Side-chain substitutions in a minibinder for a bacterial helix-turn-helix protein

The target is a predicted bacterial transcription regulator containing a helix-turn-helix domain. All structures and binding effects described here are inferred by computation rather than observed in experiments.

Target sequence: MTIKPIKNDDDLTLAFIALEKVFQAENGTRQADERDILLALIEHYESKHYPIPHADPVSAIYFAMEQQGLSRDELTPYLGAKSKISEILNGKRPLSLSMIKRLHKGLKIPYESLLA

Starting binder sequence: SLSEEQKETLGRLFEFEVTEKLRKMVKEGKSAEEIDAFLDEAERVKEAAEGGNLLAMLRFMRSIQ

A model of the two together, with the target as the first chain:
Amino acid sequence: MTIKPIKNDDDLTLAFIALEKVFQAENGTRQADERDILLALIEHYESKHYPIPHADPVSAIYFAMEQQGLSRDELTPYLGAKSKISEILNGKRPLSLSMIKRLHKGLKIPYESLLA
Amino acid sequence: SLSEEQKETLGRLFEFEVTEKLRKMVKEGKSAEEIDAFLDEAERVKEAAEGGNLLAMLRFMRSIQ
Repeated sequence: MTIKPIKNDDDLTLAFIALEKVFQAENGTRQADERDILLALIEHYESKHYPIPHADPVSAIYFAMEQQGLSRDELTPYLGAKSKISEILNGKRPLSLSMIKRLHKGLKIPYESLLA
Repeated sequence: SLSEEQKETLGRLFEFEVTEKLRKMVKEGKSAEEIDAFLDEAERVKEAAEGGNLLAMLRFMRSIQ
């Protein structure tokens, strides 16, 4: 393949299509080299466009805590260990998909507040 | 086969792609039920990848582009 940077979502789509063709290549082959390069290119593109919460999900969590009378320790079923709770509430760690689902189901926070 | 570092990379890409798709679904006004169904499917794909079926994870990411 011709090596080229990924500059937009159309390029990203083409990179995924190319990656699928070589994904199961045996290590040590040219096709495995192509796979490794494509993974690196895709990761680089997505690191520049890593999802930043556009809504303020931390504010939505605090609001739900206030309305339901919850302490930080009571967030464990949704966010896990105390260190993860602290990192999320301080903006140091993004919500995982599992956390988003649990927050929606358990605390009735709209997905709109957790995602966009 | 993929290295452990590459498997971790694939997992991060999965989270990113699923999150971006969810944001689009919210912008398009998809119902909570539609979003729940998509998350359930994504979870099944993640479980399959943890069991070794990384190709299913890649195909899922491609399908939601």

The binder has three helices. Helix 1 runs past the target's L39, E43 and E46 and reaches its L97 and L115. Helix 2 meets the target's L97, K101, K105 and Y111, while helix 3 lies against its F16, E20 and F23. Every substitution is in the binder, and each step is compared with the parent sequence, meaning the best design so far.

Binder E15 rests against target L97 and hydrogen-bonds to its backbone, while binder L54 touches target F23. Would E15A+L54I be expected to give a better binder? No, a worse one. The variant has no reliable modelled placement, so its contacts are unknown. Alanine cannot make the side-chain hydrogen bond, a plausible cost, although the two substitutions are not separated.

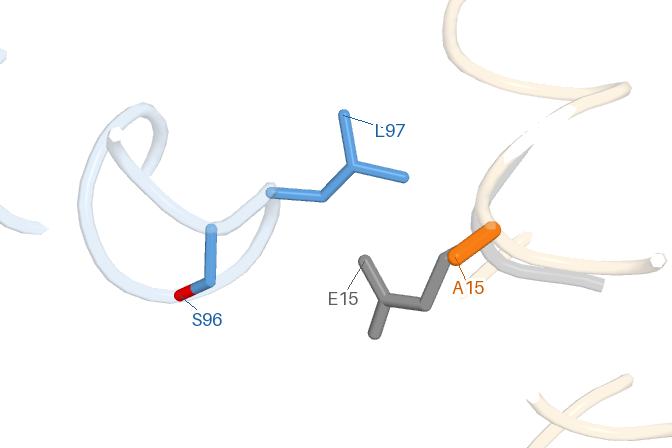
Binder substitution E15A beside target S96 and L97, with the old side chain gray, the new one orange and target residues blue. In every panel, a dashed line is a polar contact in that particular model; some don't hold up in repeat predictions, and the text doesn't count them.

Binder F16 lies against target E46, H49, Y50 and P51, and binder L54 against target F23. What does F16L+L54P do to the predicted interaction? Nothing notable, so the parent sequence stays. Leucine keeps only target Y50, proline still meets target F23, and binder L13 picks up target E43. The aromatic ring's broad contact appears dispensable here.

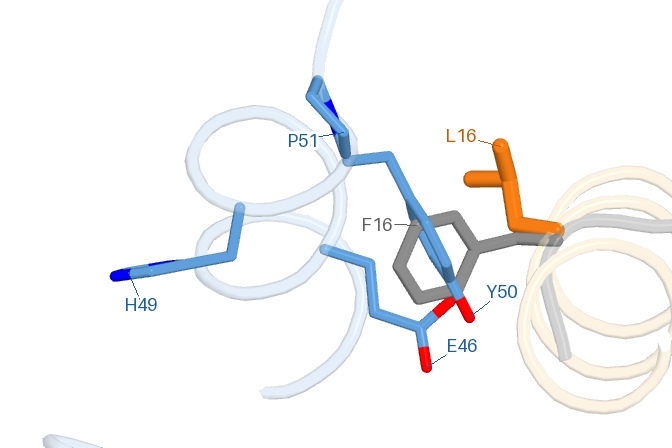
Binder F16L with target E46, H49, Y50 and P51.

Binder D36 forms a salt bridge with target K105 and a hydrogen bond with target Y111. Does predicted binding drop with D36S? No, it climbs, and the substitution joins the parent sequence. Serine gives up the salt bridge but keeps the hydrogen bond, and binder A32 now touches target Y111. A small, neutral side chain may let helix 2 settle more closely against the tyrosine.

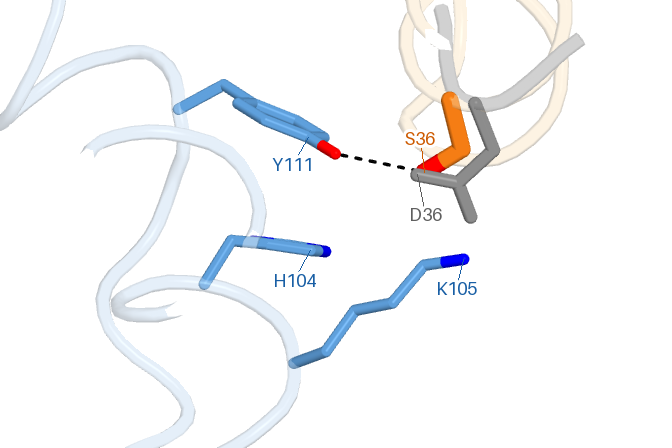
Binder D36S with target H104, K105 and Y111.

Binder A32 now sits against target Y111, and binder E15 still bonds to the backbone of target L97. What happens to computed binding with E15R+A32V? It gets much weaker, and the model finds no dependable arrangement for the complex. Arginine reverses the charge and cannot accept a hydrogen bond as glutamate does, while valine might crowd the tyrosine. Both setbacks so far replace E15, which suggests, without proving, that it matters.

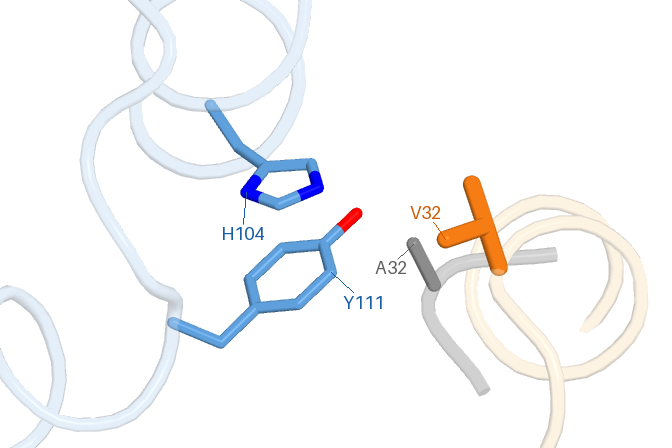
Binder A32V with target H104 and Y111.

Binder T9 touches target E43, and binder L13 touches target I42, E43 and E46. In the model, does T9Q+L13I tighten or loosen the complex? It tightens it, and both substitutions are carried forward. Glutamine reaches target L39 and hydrogen-bonds to target E43, while isoleucine trades target E46 for target F16. A longer polar side chain by the acid and a nonpolar one by the ring both make chemical sense, but neither can be credited alone.

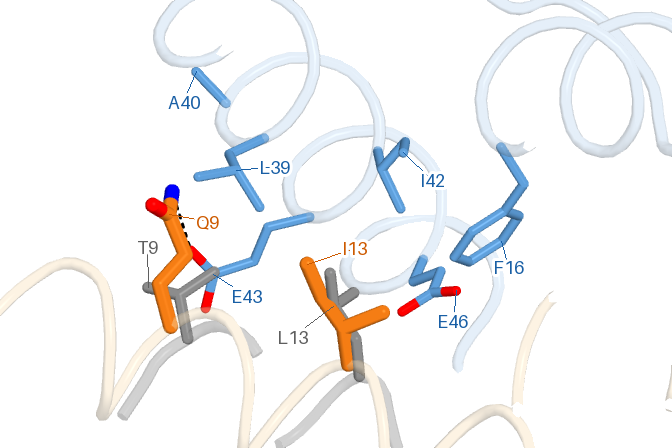
Binder T9Q+L13I with target F16, L39, A40, I42, E43 and E46.

Binder L54 still leans on target F23. Is the L54Q variant predicted to bind worse? No, about equally, and the parent sequence is unchanged. Glutamine touches the same ring. Together with the earlier proline, this suggests that position 54 has little need for leucine in particular.

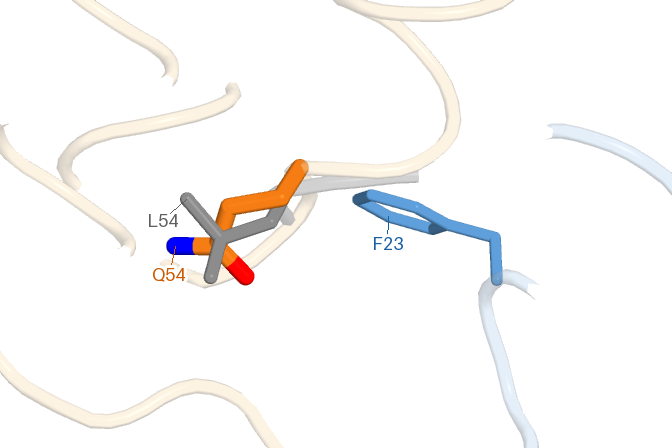
Binder L54Q with target F23.

Binder E17 touches target F16 and sits close to the like charge of target E46, while binder L55 touches target F23 and Q24. Would E17T+L55M make a better binder in the model? No, a worse one, and it is set aside. Threonine hydrogen-bonds to target E46 but leaves target F16. Methionine keeps leucine's partners, and binder R59 loses its packing against target E20. Those losses may outweigh the relief of charge repulsion, though it is unclear which substitution is responsible.

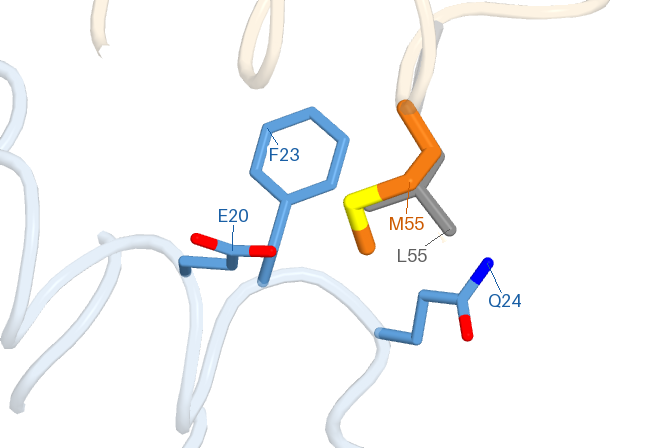
Binder L55M with target E20, F23 and Q24.

Binder K46 has no steady contact with the target, L54 touches target F23, and binder L58 lies against target F16, L19, E20 and F23. What does K46Q+L54Q+L58V do to the modelled interaction? It tightens it, and all three enter the parent sequence. Binder Q46 grazes target L97, Q54 stays on target F23, and V58 keeps leucine's partners except target F16. Binder Q65 also settles against target T13. Since L54Q alone is neutral, the gain probably involves the other two, perhaps through a closer fit of helix 3.

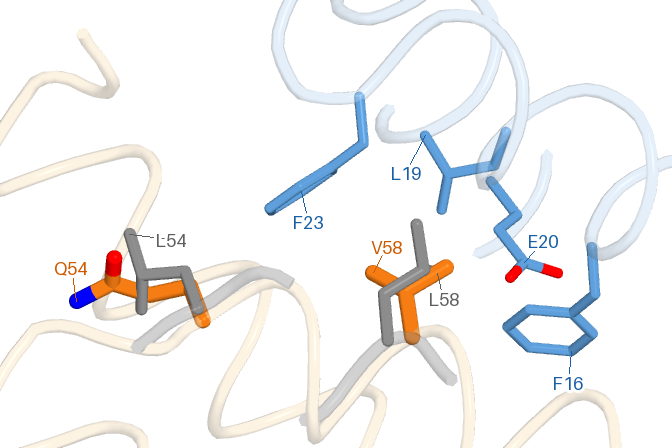
Binder L54Q+L58V with target F16, L19, E20 and F23.

Binder E17 remains beside target F16 and E46, binder V26 touches target E112 and L115, and binder D40 forms a salt bridge with target K101. Does computed binding fall with E17M+V26A+D40S? Yes, it falls. Methionine keeps glutamate's neighbors, alanine retains only target L115, and serine replaces the salt bridge with a hydrogen bond. Binder I13 and Q65 lose target F16, although binder R62 gains it and other contacts appear. Thinner packing and the lost charge pair are both possible causes.

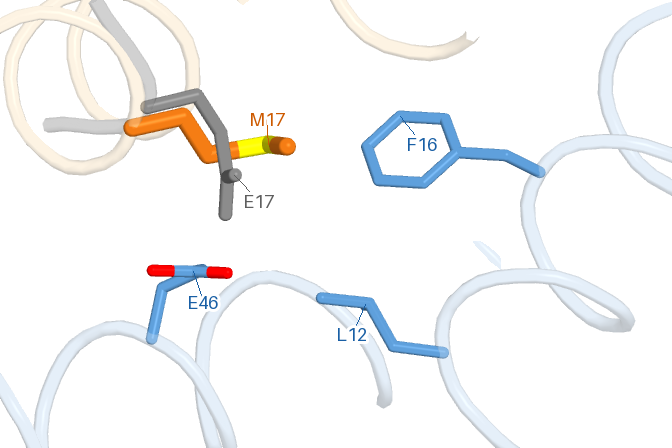
Binder E17M with target L12, F16 and E46.

Binder E17 still faces target F16 and the acidic E46, whereas binder F38 makes no lasting contact with the target. What happens to predicted binding with E17T+F38L? It improves, and this becomes the parent sequence. Threonine hydrogen-bonds to target E46 and this time also keeps target F16. Binder F14 gains target L97, binder E15 gains target S96, and binder K24 forms a salt bridge with target D9. L38 stays off the interface but might adjust how the helices pack. Because E17T also appears in an earlier, weaker variant, its value may depend on the surrounding sequence.

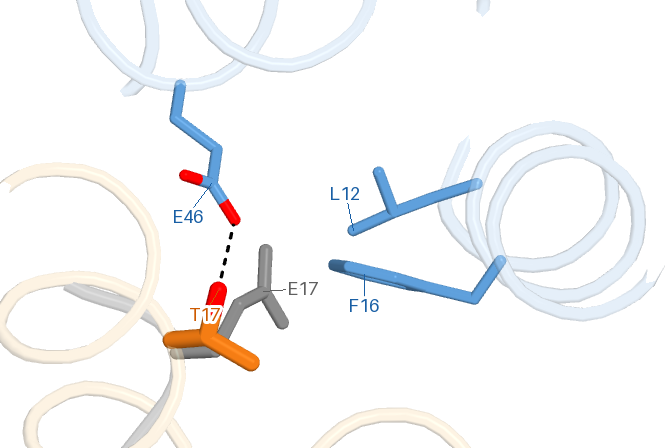
Binder E17T with target L12, F16 and E46.

Binder I13 nestles among target F16, L39, I42 and E43. Does I13Y tighten or loosen the modelled complex? It loosens it. Tyrosine points toward target L12, F16 and E46 instead. Binder Q9 swaps its hydrogen bond to target E43 for one to the backbone of target L39, and binder T17 loses target F16 and E46. The ring seems too large for a site that accommodates leucine or isoleucine.

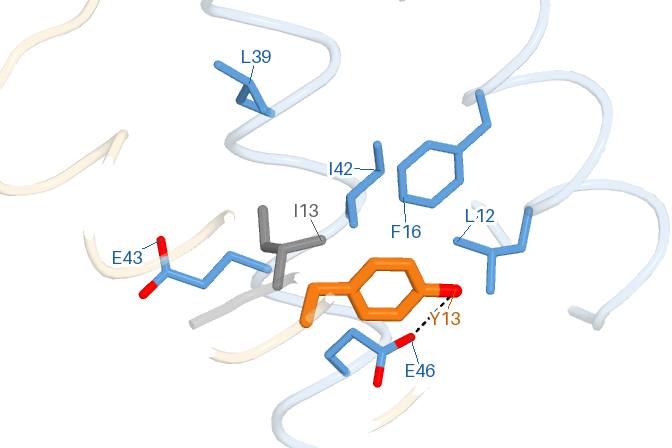
Binder I13Y with target L12, F16, L39, I42, E43 and E46.

Binder R59 lies along target E20 and forms a salt bridge with it. Is R59Q expected to bind worse? No, about equally, so arginine stays. Glutamine keeps the contact and hydrogen-bonds to the same acid, while binder F16 gains target Y50 and binder D40 pairs with target K105. A neutral donor appears sufficient, perhaps because binder R62 also offers target E20 a positive charge.

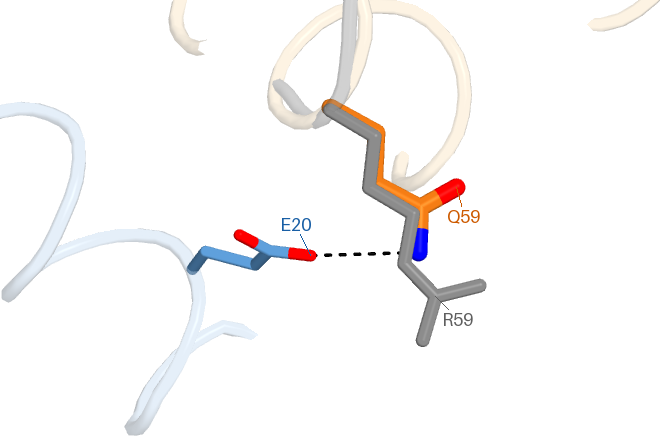
Binder R59Q with target E20.

Binder V18 touches target L97, binder V58 touches target L19, E20 and F23, and binder M61 touches target F16. Would V18W+V58I+M61F give a better predicted binder? No, a far worse one. Each larger side chain reaches further: tryptophan adds target S96 and I100, isoleucine target F16, and phenylalanine target L12 and T13. However, binder F14 loses target L97, and binder E15 loses both target S96 and its bond to the L97 backbone. Tryptophan may be displacing these neighbors, though it is not tested alone.

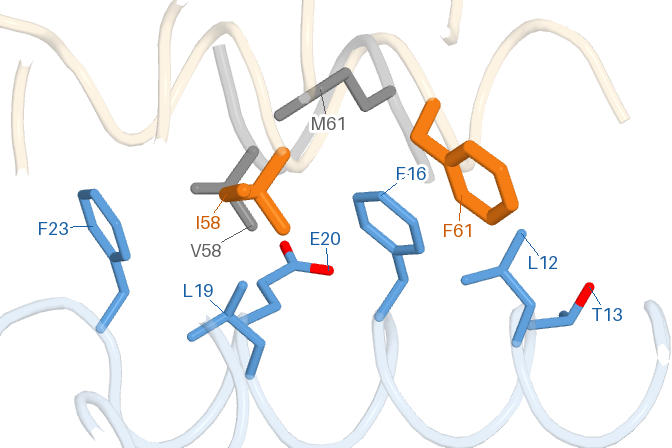
Binder V58I+M61F with target L12, T13, F16, L19, E20 and F23.

Binder T17 touches target F16 and hydrogen-bonds to target E46, and binder V58 meets target L19, E20 and F23. What does T17E+V58I do to the computed interaction? It holds, and the parent sequence is retained. Isoleucine keeps valine's partners, and glutamate brings back the like charge near target E46. The salt bridge from binder K24 to target D9 disappears, while one from binder D40 to target K105 appears. Unless these effects cancel, threonine is not essential, and V58I is an unlikely explanation for the preceding large loss.

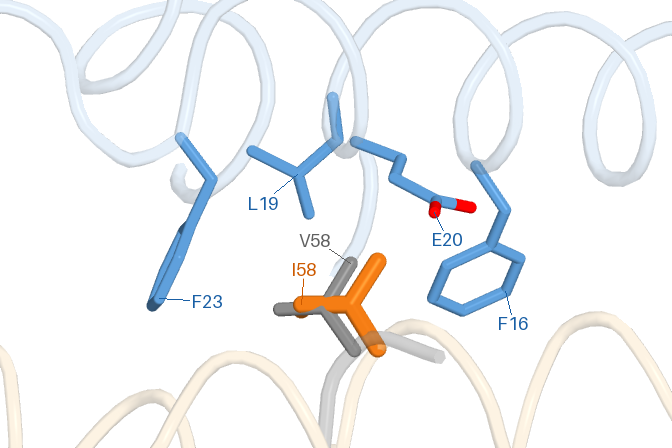
Binder V58I with target F16, L19, E20 and F23.

Binder Q6 hydrogen-bonds to target D36, binder R12 forms a salt bridge with target E43, and binder F16 touches target E46. Does modelled binding decline with Q6E+R12Y+F16H? Yes, it declines. Glutamate touches target L39 but puts a negative charge near target D36. Tyrosine lies against target E43 and S47 with no salt bridge, and histidine stays on target E46. The likely problem is a poorer charge match with this acidic helix, though the individual effects are unknown.

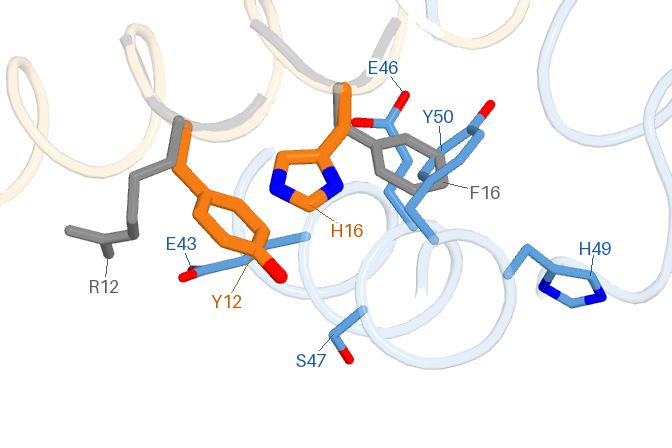
Binder R12Y+F16H with target E43, E46, S47, H49 and Y50.

Binder L2, in the opening loop, touches target F23 and R35, and binder I35 touches target Y111. What happens to expected binding with L2I+I35V? It is roughly unchanged, and neither substitution is kept. Both new residues retain the old partners, and binder Q65 adds target L12. These sites seem to accept modest changes in nonpolar shape.

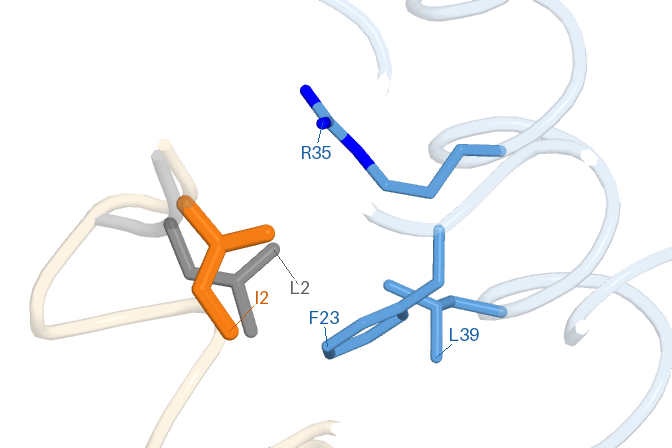
Binder L2I with target F23, R35 and L39.

Binder L39 fits against target L97, K101 and Y111, and binder L55 against target F23 and Q24. In the model, does L39F+L55A tighten or loosen the complex? It loosens it greatly. Phenylalanine adds target I100 and L115, and alanine keeps leucine's partners. Yet binder E15 loses target S96, and binder R59 loses its salt bridge to target E20. The ring may wedge the surfaces apart, or alanine may fill its site poorly; the contacts alone do not explain so large a loss.

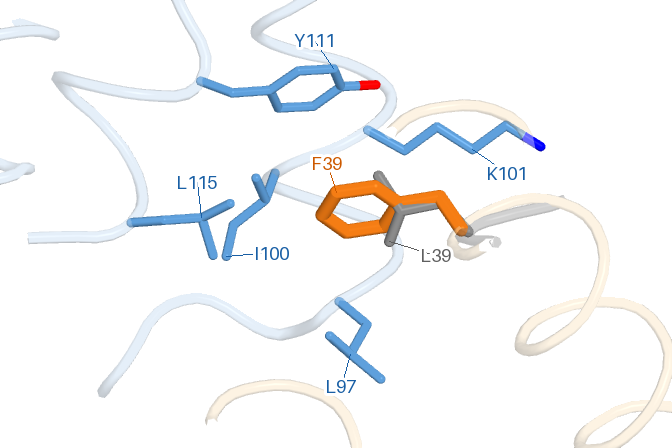
Binder L39F with target L97, I100, K101, Y111 and L115.

Binder V18 and L39 both touch target L97, with binder L39 also meeting target K101 and Y111. Is V18Y+L39Y predicted to bind worse? Yes, worse. Each tyrosine touches only target L97. As with tryptophan at position 18, binder F14 comes away from target L97, and binder E15 loses target S96 and its backbone hydrogen bond, here shifting toward target I52. The repeated pattern suggests there is little room for extra rings.

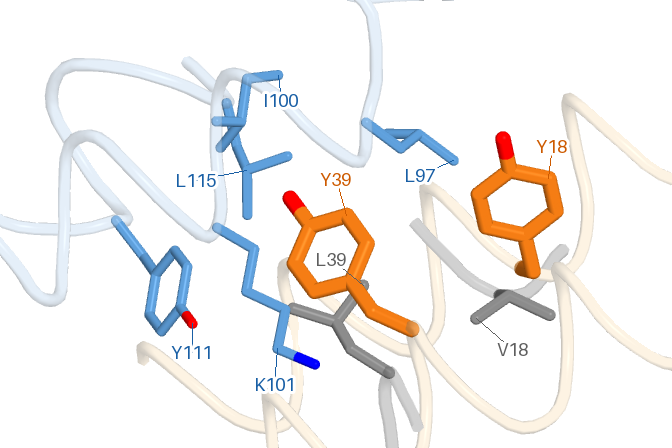
Binder V18Y+L39Y with target L97, I100, K101, Y111 and L115.

Binder F14 rests on target L97. Would F14V be expected to give a better binder? No, a far worse one. Valine scarcely reaches the leucine. With no other substitution involved, the loss belongs to this position, where the large ring probably covers target L97 and may also brace the binder's own fold.

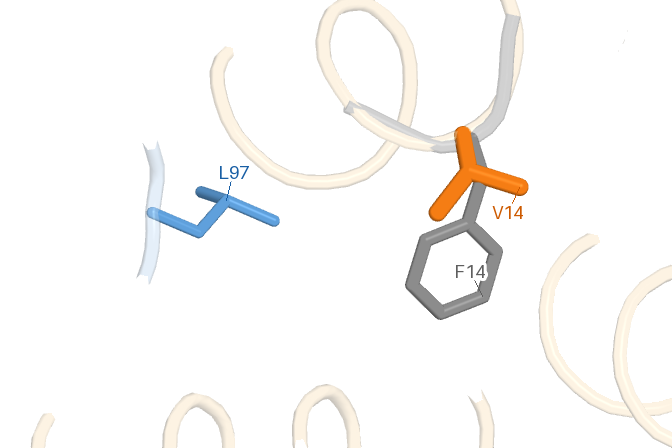
Binder F14V with target L97.

The best design is therefore the one reached at the E17T+F38L step. It carries T9Q+L13I+E17T+D36S+F38L+K46Q+L54Q+L58V, has a confidently modelled interface, and is predicted to bind far better than the starting design.

Final binder sequence: SLSEEQKEQLGRIFEFTVTEKLRKMVKEGKSAEEISALLDEAERVQEAAEGGNQLAMVRFMRSIQ

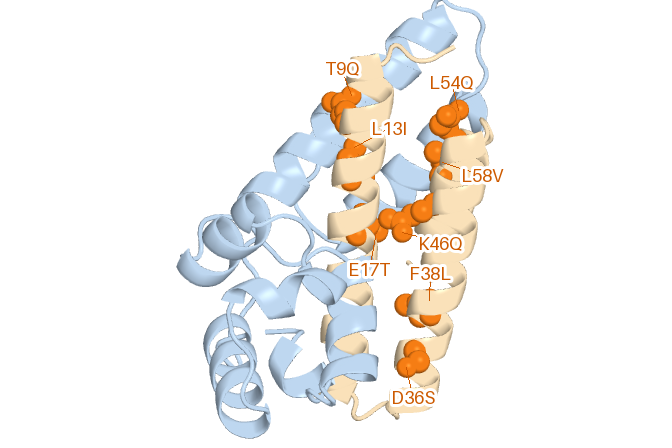
The whole final complex, with the target pale blue, the binder pale orange and side chains that differ from the start as orange spheres.

Around target L97, the predictions favor a large ring at binder position 14, glutamate at 15 for the backbone hydrogen bond, and aliphatic residues at 18 and 39. Near target Y111, they favor a small hydrogen-bonding serine at binder position 36. The best design also keeps binder A32 on that tyrosine, V26 on target L115 and D40 paired with target K101, although these are only tested in combinations.

Along the target's acidic D36, E43 and E46, the predictions favor neutral polar or positive partners, as in binder Q6, Q9, R12 and T17, with a branched nonpolar residue at 13. Against target E20 and F23, they favor leucine at binder position 55, valine or isoleucine at 58, and a hydrogen-bond donor at 59. Binder positions 2, 16, 35 and 54 appear more tolerant. The changes to avoid, on this computed evidence, are shrinking binder F14, replacing E15, weakening the charge match with the acidic helix, and placing aromatic rings at 13, 18 or 39, even when they reach more of the target.